# Varying a minibinder against a PemK-like protein

A tyrosine, flanked by an isoleucine and a threonine on a β-strand, marks the binding site on this PemK-like protein from Halobacteria. A 64-residue minibinder pairs one of its own strands with that strand and lays a helix across the neighboring surface.

Target sequence: MTWYFQGSLVFADVPTGAHTNPRPVVVISDAERPYLEEEATVVCLGTKADDRYGHSTPVLPNDVITNAHLKKTTYVLPWAIYTIPLSSIDDTLPQGRLTDEGMELIADAVDDMIRP

Starting binder: MEGLSKREKLLLVLRRILRLTEEVPRPTPPGFETFYQFIIEWDEAAGDYIVVAIKRIVLPPKPE

A model of the two together, with the target as the first chain:
Amino acid sequence: MTWYFQGSLVFADVPTGAHTNPRPVVVISDAERPYLEEEATVVCLGTKADDRYGHSTPVLPNDVITNAHLKKTTYVLPWAIYTIPLSSIDDTLPQGRLTDEGMELIADAVDDMIRP
Amino acid sequence: MEGLSKREKLLLVLRRILRLTEEVPRPTPPGFETFYQFIIEWDEAAGDYIVVAIKRIVLPPKPE
């Protein structure tokens, strides 16, 4: 039985479009979440910036990720906030953790998107 | 005197909002998975983030 701490970077099948391949996501739920062993809440990452929102999809650089390395330039997708079943996480793919600075990047991107 | 920065408030609000996710799992059809997408707004009167919508997405398992 497994659960994921806030700041975990994992790969999961999240239905954000074609939903054909696992994508990297960052867990934002913490150890006090109800149903911690069944679900996690995540912000999705992507390999394309969204020019429509300008700076709302900031780069998540590898220097804020520990225990994993993302090969492509990776962006925060702040509109893509999901609760996912843990079964959607592919534990055969690399897993890591964000630093506190990385979590600040996530929070800032979401704030920038939803505030005027 | 200064309160938390916007980022600190967002992180706290996200954790709090996420604890208020679905309280009891609703039945998912056999072989399917349920995802929830959150729509979040800033509430000026409360000085806080609120979840204004939860979109339920029920999908079949991904083929191998």

All structures and binding outcomes here are computed, not measured. Each trial changes the best design so far, called the parent, and is judged against it.

## Trial 1: K6Q and F38V

If K6Q and F38V are engineered into this binder, the target is predicted to find it an essentially unchanged partner. In the parent, helix residue Lys6 rests against target Asp111, while Phe38, on the first strand, makes a backbone hydrogen bond to target Ile81 and touches Ile81, Tyr82 and Thr83. The variant cannot be placed reliably, so contacts cannot explain the tie. The parent stays.

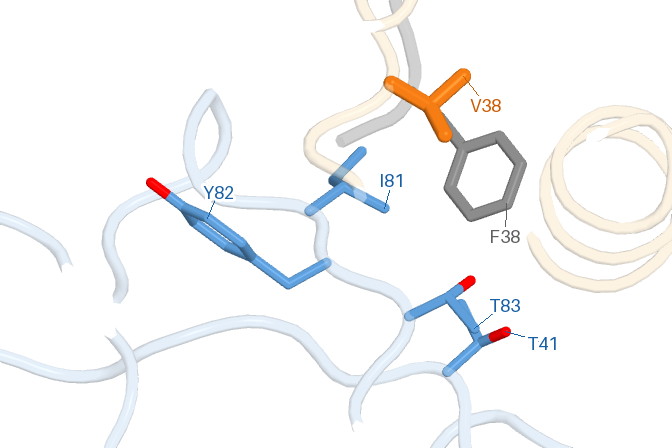
F38V near target Ile81, Tyr82 and Thr83, with the old side chain gray, the new one orange and target residues blue. Only one of the repeated predictions is pictured each time, with dashes for its possible hydrogen bonds; the text counts only contacts that most of the models share.

## Trial 2: E64R

Bottom line on E64R: predicted binding is about the same. The binder's terminal Glu64 has no lasting partner. Arginine forms a salt bridge with target Asp13, touches Asp90 and hydrogen-bonds to the backbone of Ser87, Ser88 and Ile89. Pinning a mobile tail may cost as much as these contacts return, and the change is dropped.

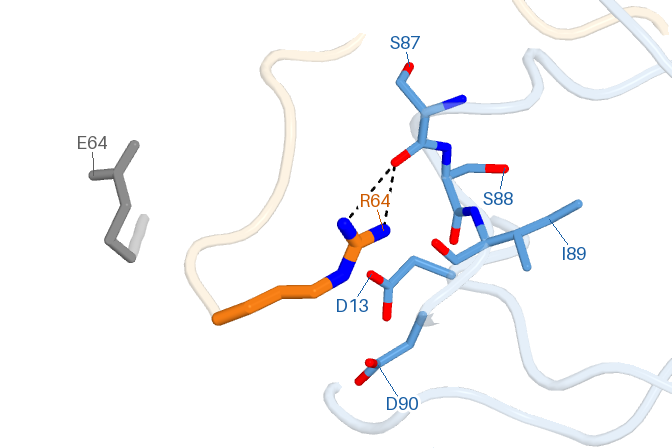
E64R with target Asp13, Ser87, Ser88, Ile89 and Asp90, the old binder overlaid on the new pose.

## Trial 3: P25R

The short version for P25R: much better predicted binding. Pro25, in the loop after the binder's helix, makes no steady contact, whereas arginine lies against target Tyr35 and forms a salt bridge with Glu39. Its long, positively tipped side chain seems well suited to an aromatic ring beside an acid. The binder's helix also gains contacts, including a salt bridge from Arg7 to target Glu104. P25R is carried forward.

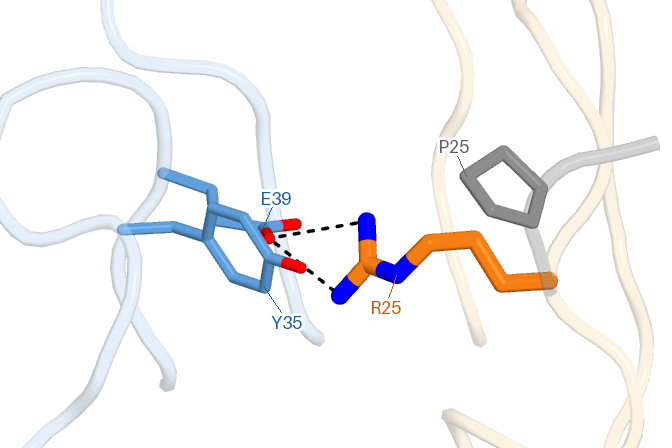
P25R with target Tyr35 and Glu39, the old binder overlaid on the new pose.

## Trial 4: F38R

Flagging F38R: predicted to be far looser than the parent. Binder Phe38 sits against target Ile81, Tyr82 and Thr83, and the arginine variant yields no trustworthy pose. A long, charged side chain may be hard to accommodate where the strands pair, though no contacts confirm this. The change is rejected.

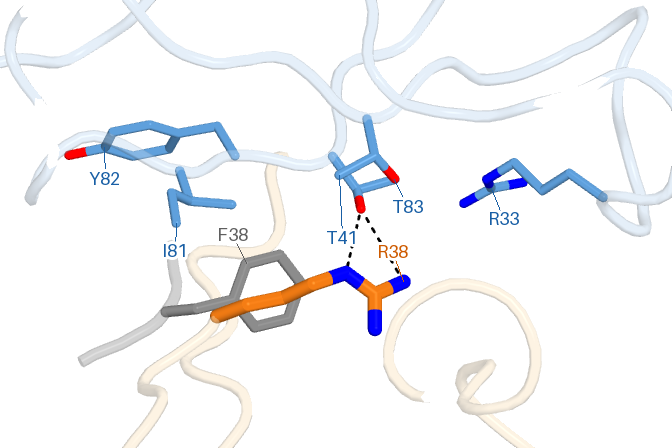
F38R among target Arg33, Thr41, Ile81, Tyr82 and Thr83.

## Trial 5: Y49V

With Y49V built in, the target is expected to find the binder a looser partner. Tyr49, on the binder's second strand, touches target Ile114. Valine keeps that contact and adds Met113, but binder Ile40 loses Ile114 as binder Val13 gains it. The smaller side chain may reshuffle this hydrophobic cluster unfavorably, so tyrosine stays.

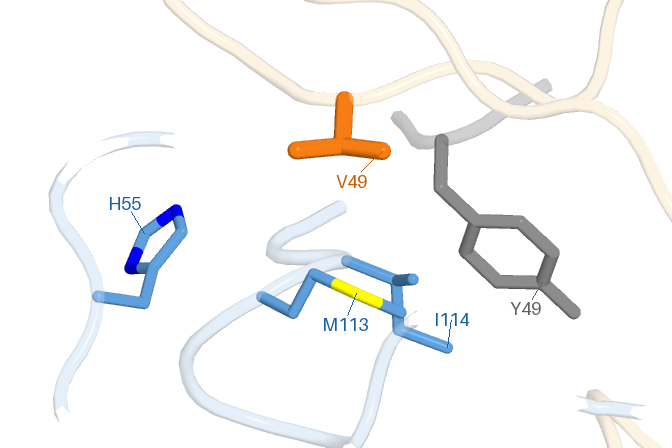
Y49V with target His55, Met113 and Ile114, the old binder overlaid on the new pose.

## Trial 6: L18E and Q37E

Bottom line on L18E with Q37E: improved binding in the model. On the binder's strand, Glu37 keeps the packing and hydrogen bond that glutamine makes with target Tyr82, and a carboxylate may accept that bond more strongly. On the helix, Glu18 touches target Arg33 as leucine does, now with a complementary charge, although it also approaches the negative Asp30. Binder Arg15 gains a salt bridge to that aspartate. Neither change can be credited alone, and both are carried forward.

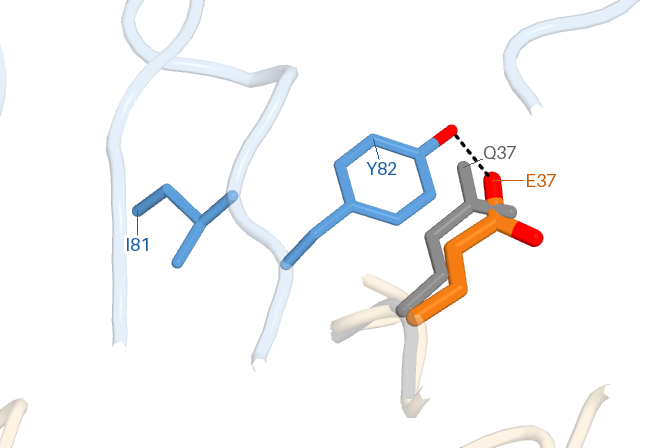
Q37E beside target Ile81 and Tyr82.

## Trial 7: Y36K

The short version for Y36K: worse binding is predicted. At this binder strand position, both tyrosine and lysine touch target Thr83 and share a backbone hydrogen bond with it. Elsewhere, binder Arg7 loses its salt bridge to target Glu104, while binder Arg15 gains one to target Glu32. The local contacts do not explain the decline, though a flat ring may cover the threonine better. Tyrosine stays.

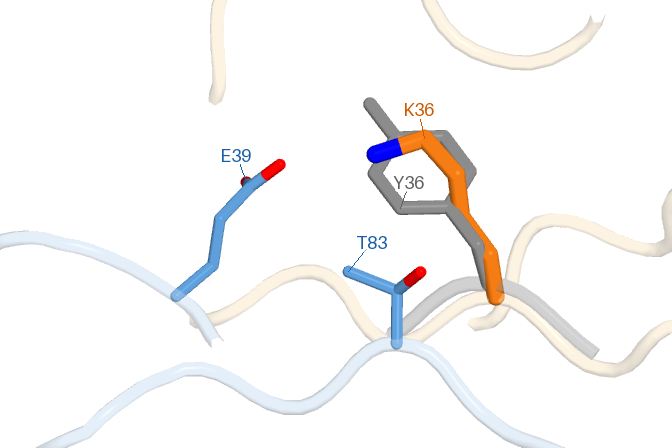
Y36K beside target Glu39 and Thr83.

## Trial 8: R15E

Flagging R15E: computed to be looser than the parent. Arg15 on the binder's helix forms a salt bridge with target Asp30, whereas glutamate finds no stable partner. Binder Glu18 now bridges to target Arg33 and escapes Asp30, apparently without making up the loss. This acidic target loop seems to favor a positive neighbor, and arginine is retained.

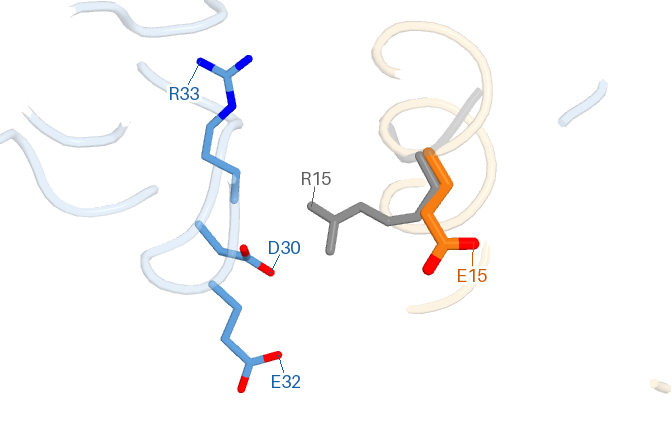
R15E near target Asp30, Glu32 and Arg33.

## Trial 9: F35I and K62N

If F35I and K62N are introduced, the target is predicted to find the binder a looser partner. Binder Phe35, on the first strand, nestles among target Pro15, Ile84, Pro85 and Ser88. Isoleucine keeps the first two and adds Tyr82, but misses Pro85 and Ser88. In the binder's tail, Asn62 gives up lysine's glancing contact with target Asp13. Losing the ring's reach is a plausible cause, although the pair leaves this unproven. Neither change is kept.

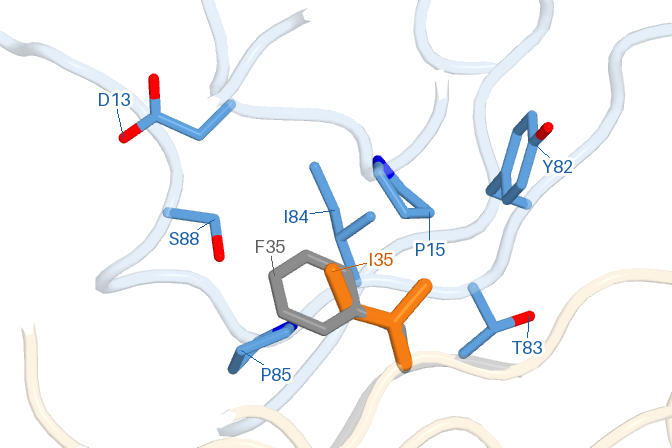
F35I among target Pro15, Tyr82, Ile84, Pro85 and Ser88.

## Trial 10: K9V

Bottom line on K9V: poorer predicted binding. Lys9 on the binder's helix forms a salt bridge with target Asp111, which valine can only touch. Binder Met1, Leu12 and Val13 also lose contact with target Pro116, suggesting that the charge pair helps hold the target's C-terminal end against the helix. Lysine stays.

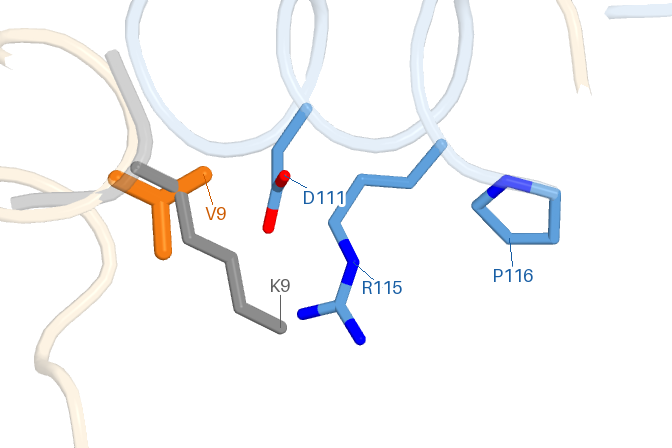
K9V near target Asp111, Arg115 and Pro116.

## Trial 11: R25Y

The short version for R25Y: much worse modelled binding. Binder Arg25 engages target Tyr35 and Glu39, despite the like charge of Arg33 nearby. Tyrosine makes no persistent contact from this loop. Since proline makes none either, the benefit probably comes from positive charge and flexible reach more than from bulk. The parent keeps arginine.

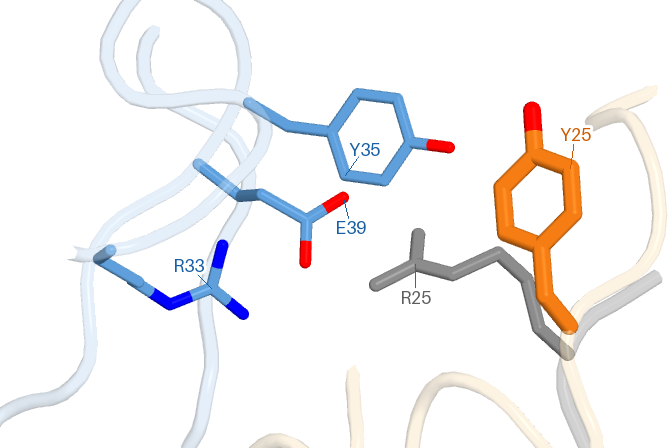
R25Y near target Arg33, Tyr35 and Glu39.

## Trial 12: E18Y

Flagging E18Y: expected to bind more loosely than the parent. Binder Glu18 lies against target Arg33, close to Asp30. Tyrosine removes the like-charge pairing, hydrogen-bonds to target Asp30 and touches Ser29, Arg33 and Pro34. These richer contacts do not explain the result. Perhaps glutamate better balances the charges of target Arg33 and binder Arg15. It stays in place.

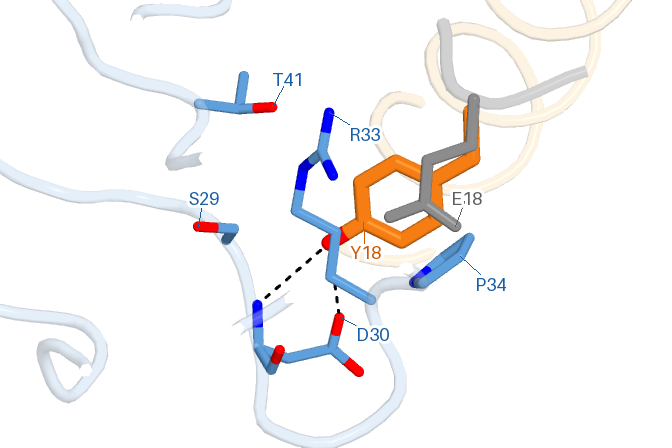
E18Y among target Ser29, Asp30, Arg33 and Pro34.

## Trial 13: L10F

With L10F engineered in, the target is predicted to find a looser partner. Leu10 on the binder's helix fits against target Ala107 and Val110. Phenylalanine additionally reaches Ile28, Met103 and Asp111, but binder Lys6 loses target Ala107, and binder Arg7 loses its packing against target Met103 and Glu104. The larger ring may wedge the start of the helix away. Leucine is retained.

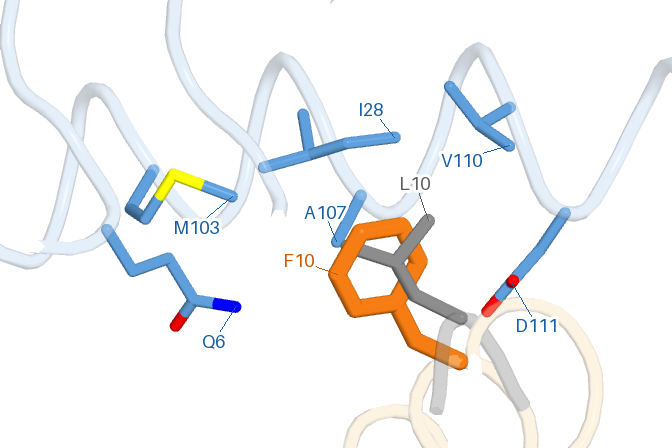
L10F among target Ile28, Met103, Ala107, Val110 and Asp111.

## Trial 14: L11Y and I17Q

Bottom line on L11Y with I17Q: far poorer computed binding. On the parent's helix, Leu11 only grazes target Asp30, and Ile17 grazes target Ile81. Tyr11 presses against target Ile28 and Met103 and hydrogen-bonds to the latter's backbone, while binder Gln17 has no steady partner. The pose shifts, and binder Met1, Lys6 and Arg7 lose contacts. Added bulk, lost hydrophobicity or both may be responsible, and both changes are dropped.

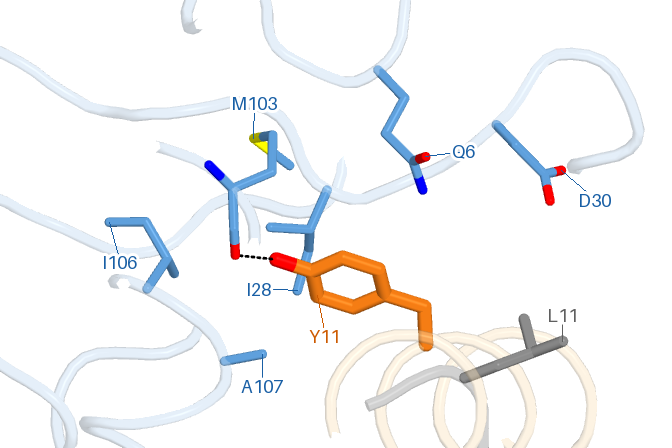
L11Y near target Ile28, Asp30 and Met103.

## Trial 15: E22P and E37R

The short version for E22P with E37R: much worse binding is expected. Binder Arg37 still touches target Tyr82 but lacks glutamate's hydrogen bond. Binder position 22 only brushes target Tyr35 either way, although proline could distort the helix end. Binder Met1, Leu12 and Val13 also let go of target Pro116. The two effects cannot be separated, and the parent stands.

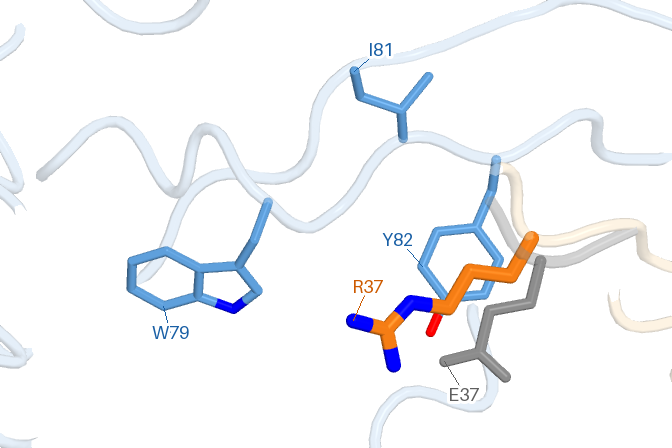
E37R near target Trp79, Ile81 and Tyr82.

## Trial 16: E33V and Y36I

Flagging E33V with Y36I: predicted to be looser than the parent. On the binder's first strand, Val33 keeps glutamate's contact with target Pro85 but cannot make its hydrogen bond to Ser87. Binder Ile36 preserves the backbone bond and packing with target Thr83. The missing hydrogen bond may matter, but so may the missing ring, as Y36K suggests. Neither change is kept.

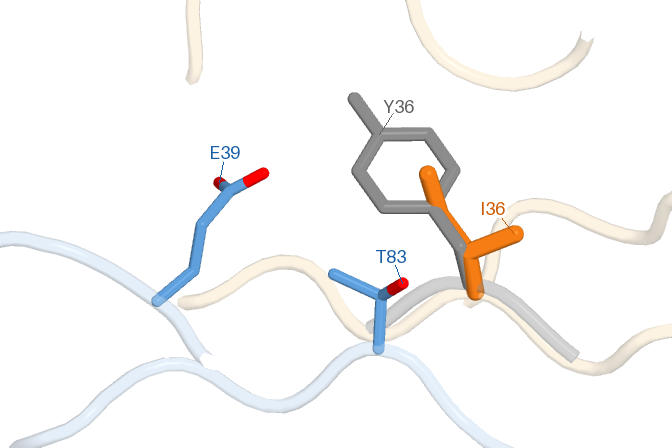
Y36I beside target Glu39 and Thr83.

## Trial 17: E33Y and E37G

If E33Y and E37G go into the binder, the target is expected to find it a looser partner. Binder Tyr33 spreads over target Pro85, Ser87 and Ser88 but loses the hydrogen bond to Ser87. Binder Gly37 gives up the hydrogen bond and most of the contact with target Tyr82, and glycine generally destabilizes strands. Either loss could contribute, and both glutamates stay.

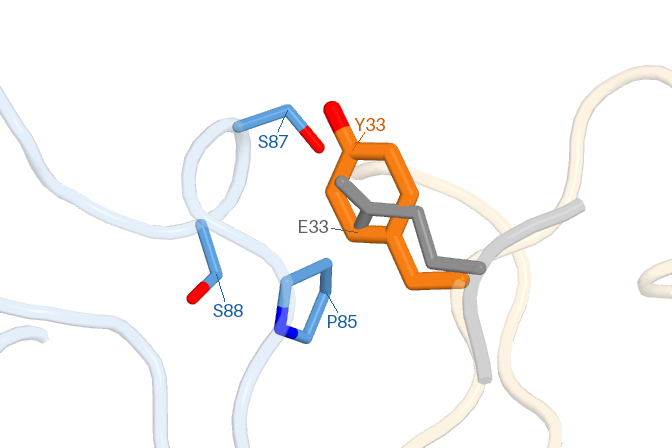
E33Y beside target Pro85, Ser87 and Ser88.

## Trial 18: F38A

Bottom line on F38A: greatly improved predicted binding. In this parent, Phe38 touches target Ile81 and Ile114. Alanine keeps the packing and backbone hydrogen bond with Ile81, while binder Val13 now reaches target Ile114 and binder Ile17 settles against target Ile81. Removing the ring may let the helix close onto this hydrophobic surface.

That reading fits the result for bulky arginine. Valine brought no gain, but it is branched and was tested alongside K6Q in an earlier parent. F38A is carried forward.

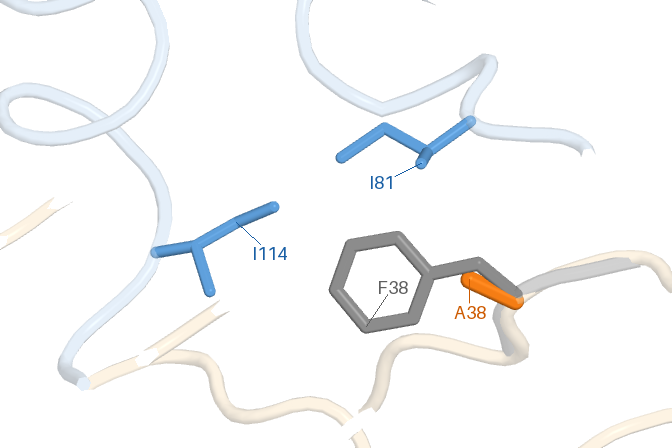
F38A beside target Ile81 and Ile114.

## Trial 19: I40L and D48G

The short version for I40L with D48G: little or no predicted change. On the binder's first strand, Leu40 adds target Trp79 and Met113 to isoleucine's contact with Ile114. On the second, Gly48 only skims target Arg115, which aspartate rests against. Binder Gly47 gains a backbone hydrogen bond to that arginine, but binder Ile17 loses target Ile81. Gains and losses may cancel, and the parent stays.

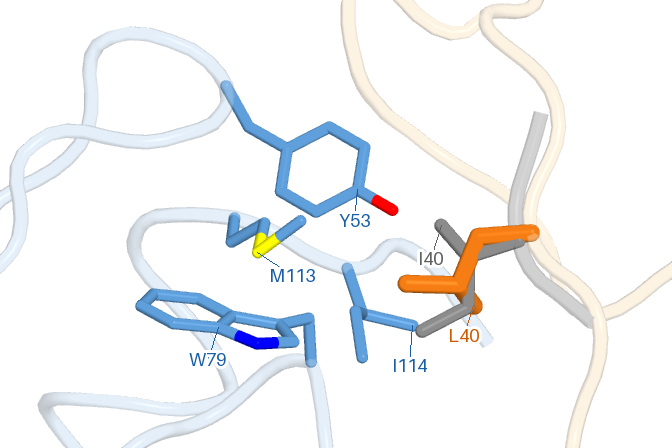
I40L near target Tyr53, Trp79, Met113 and Ile114.

## The design with L18E, P25R, Q37E and F38A

The best design of the series combines these four changes. Its interface is modelled with confidence, and it is predicted to bind far better than the start.

Final binder: MEGLSKREKLLLVLRRIERLTEEVRRPTPPGFETFYEAIIEWDEAAGDYIVVAIKRIVLPPKPE

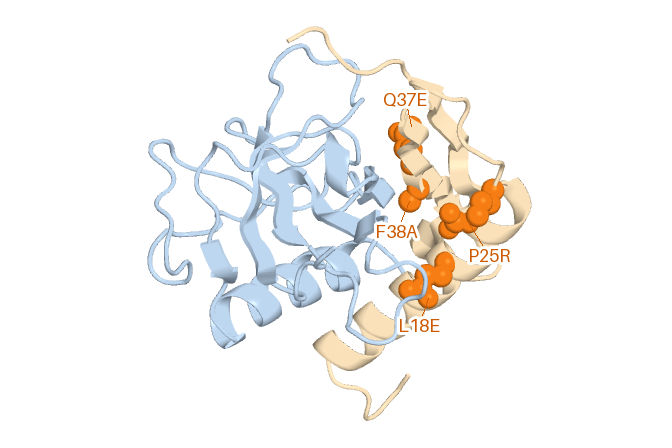
The final complex, with the target pale blue, the binder pale orange and side chains that differ from the start as orange spheres.

## What this target wants from a binder

The predictions favor a binder strand paired through positions 36 and 38 with target Thr83 and Ile81. On the binder, position 38 does best with small alanine and position 36 with tyrosine. Paired changes suggest, less firmly, keeping Phe35 between target Pro15 and Pro85, and glutamates at 33 and 37 to hydrogen-bond with target Ser87 and Tyr82.

Hydrophobic contact appears best supplied by moderately sized helix residues: binder Leu10 against target Ala107 and Val110, and binder Val13 and Ile17 against target Ile114 and Ile81. On the second strand, position 49 prefers tyrosine to valine. Around this core, the models favor complementary charges, with binder Lys9, Arg15 and especially Arg25 facing target Asp111, Asp30 and Glu39, and binder Glu18 beside target Arg33.

They disfavor removing those charges, placing arginine at binder position 38, or enlarging the helix side chains at 10 and 18 to aromatic rings, even when the larger residue touches more of the target.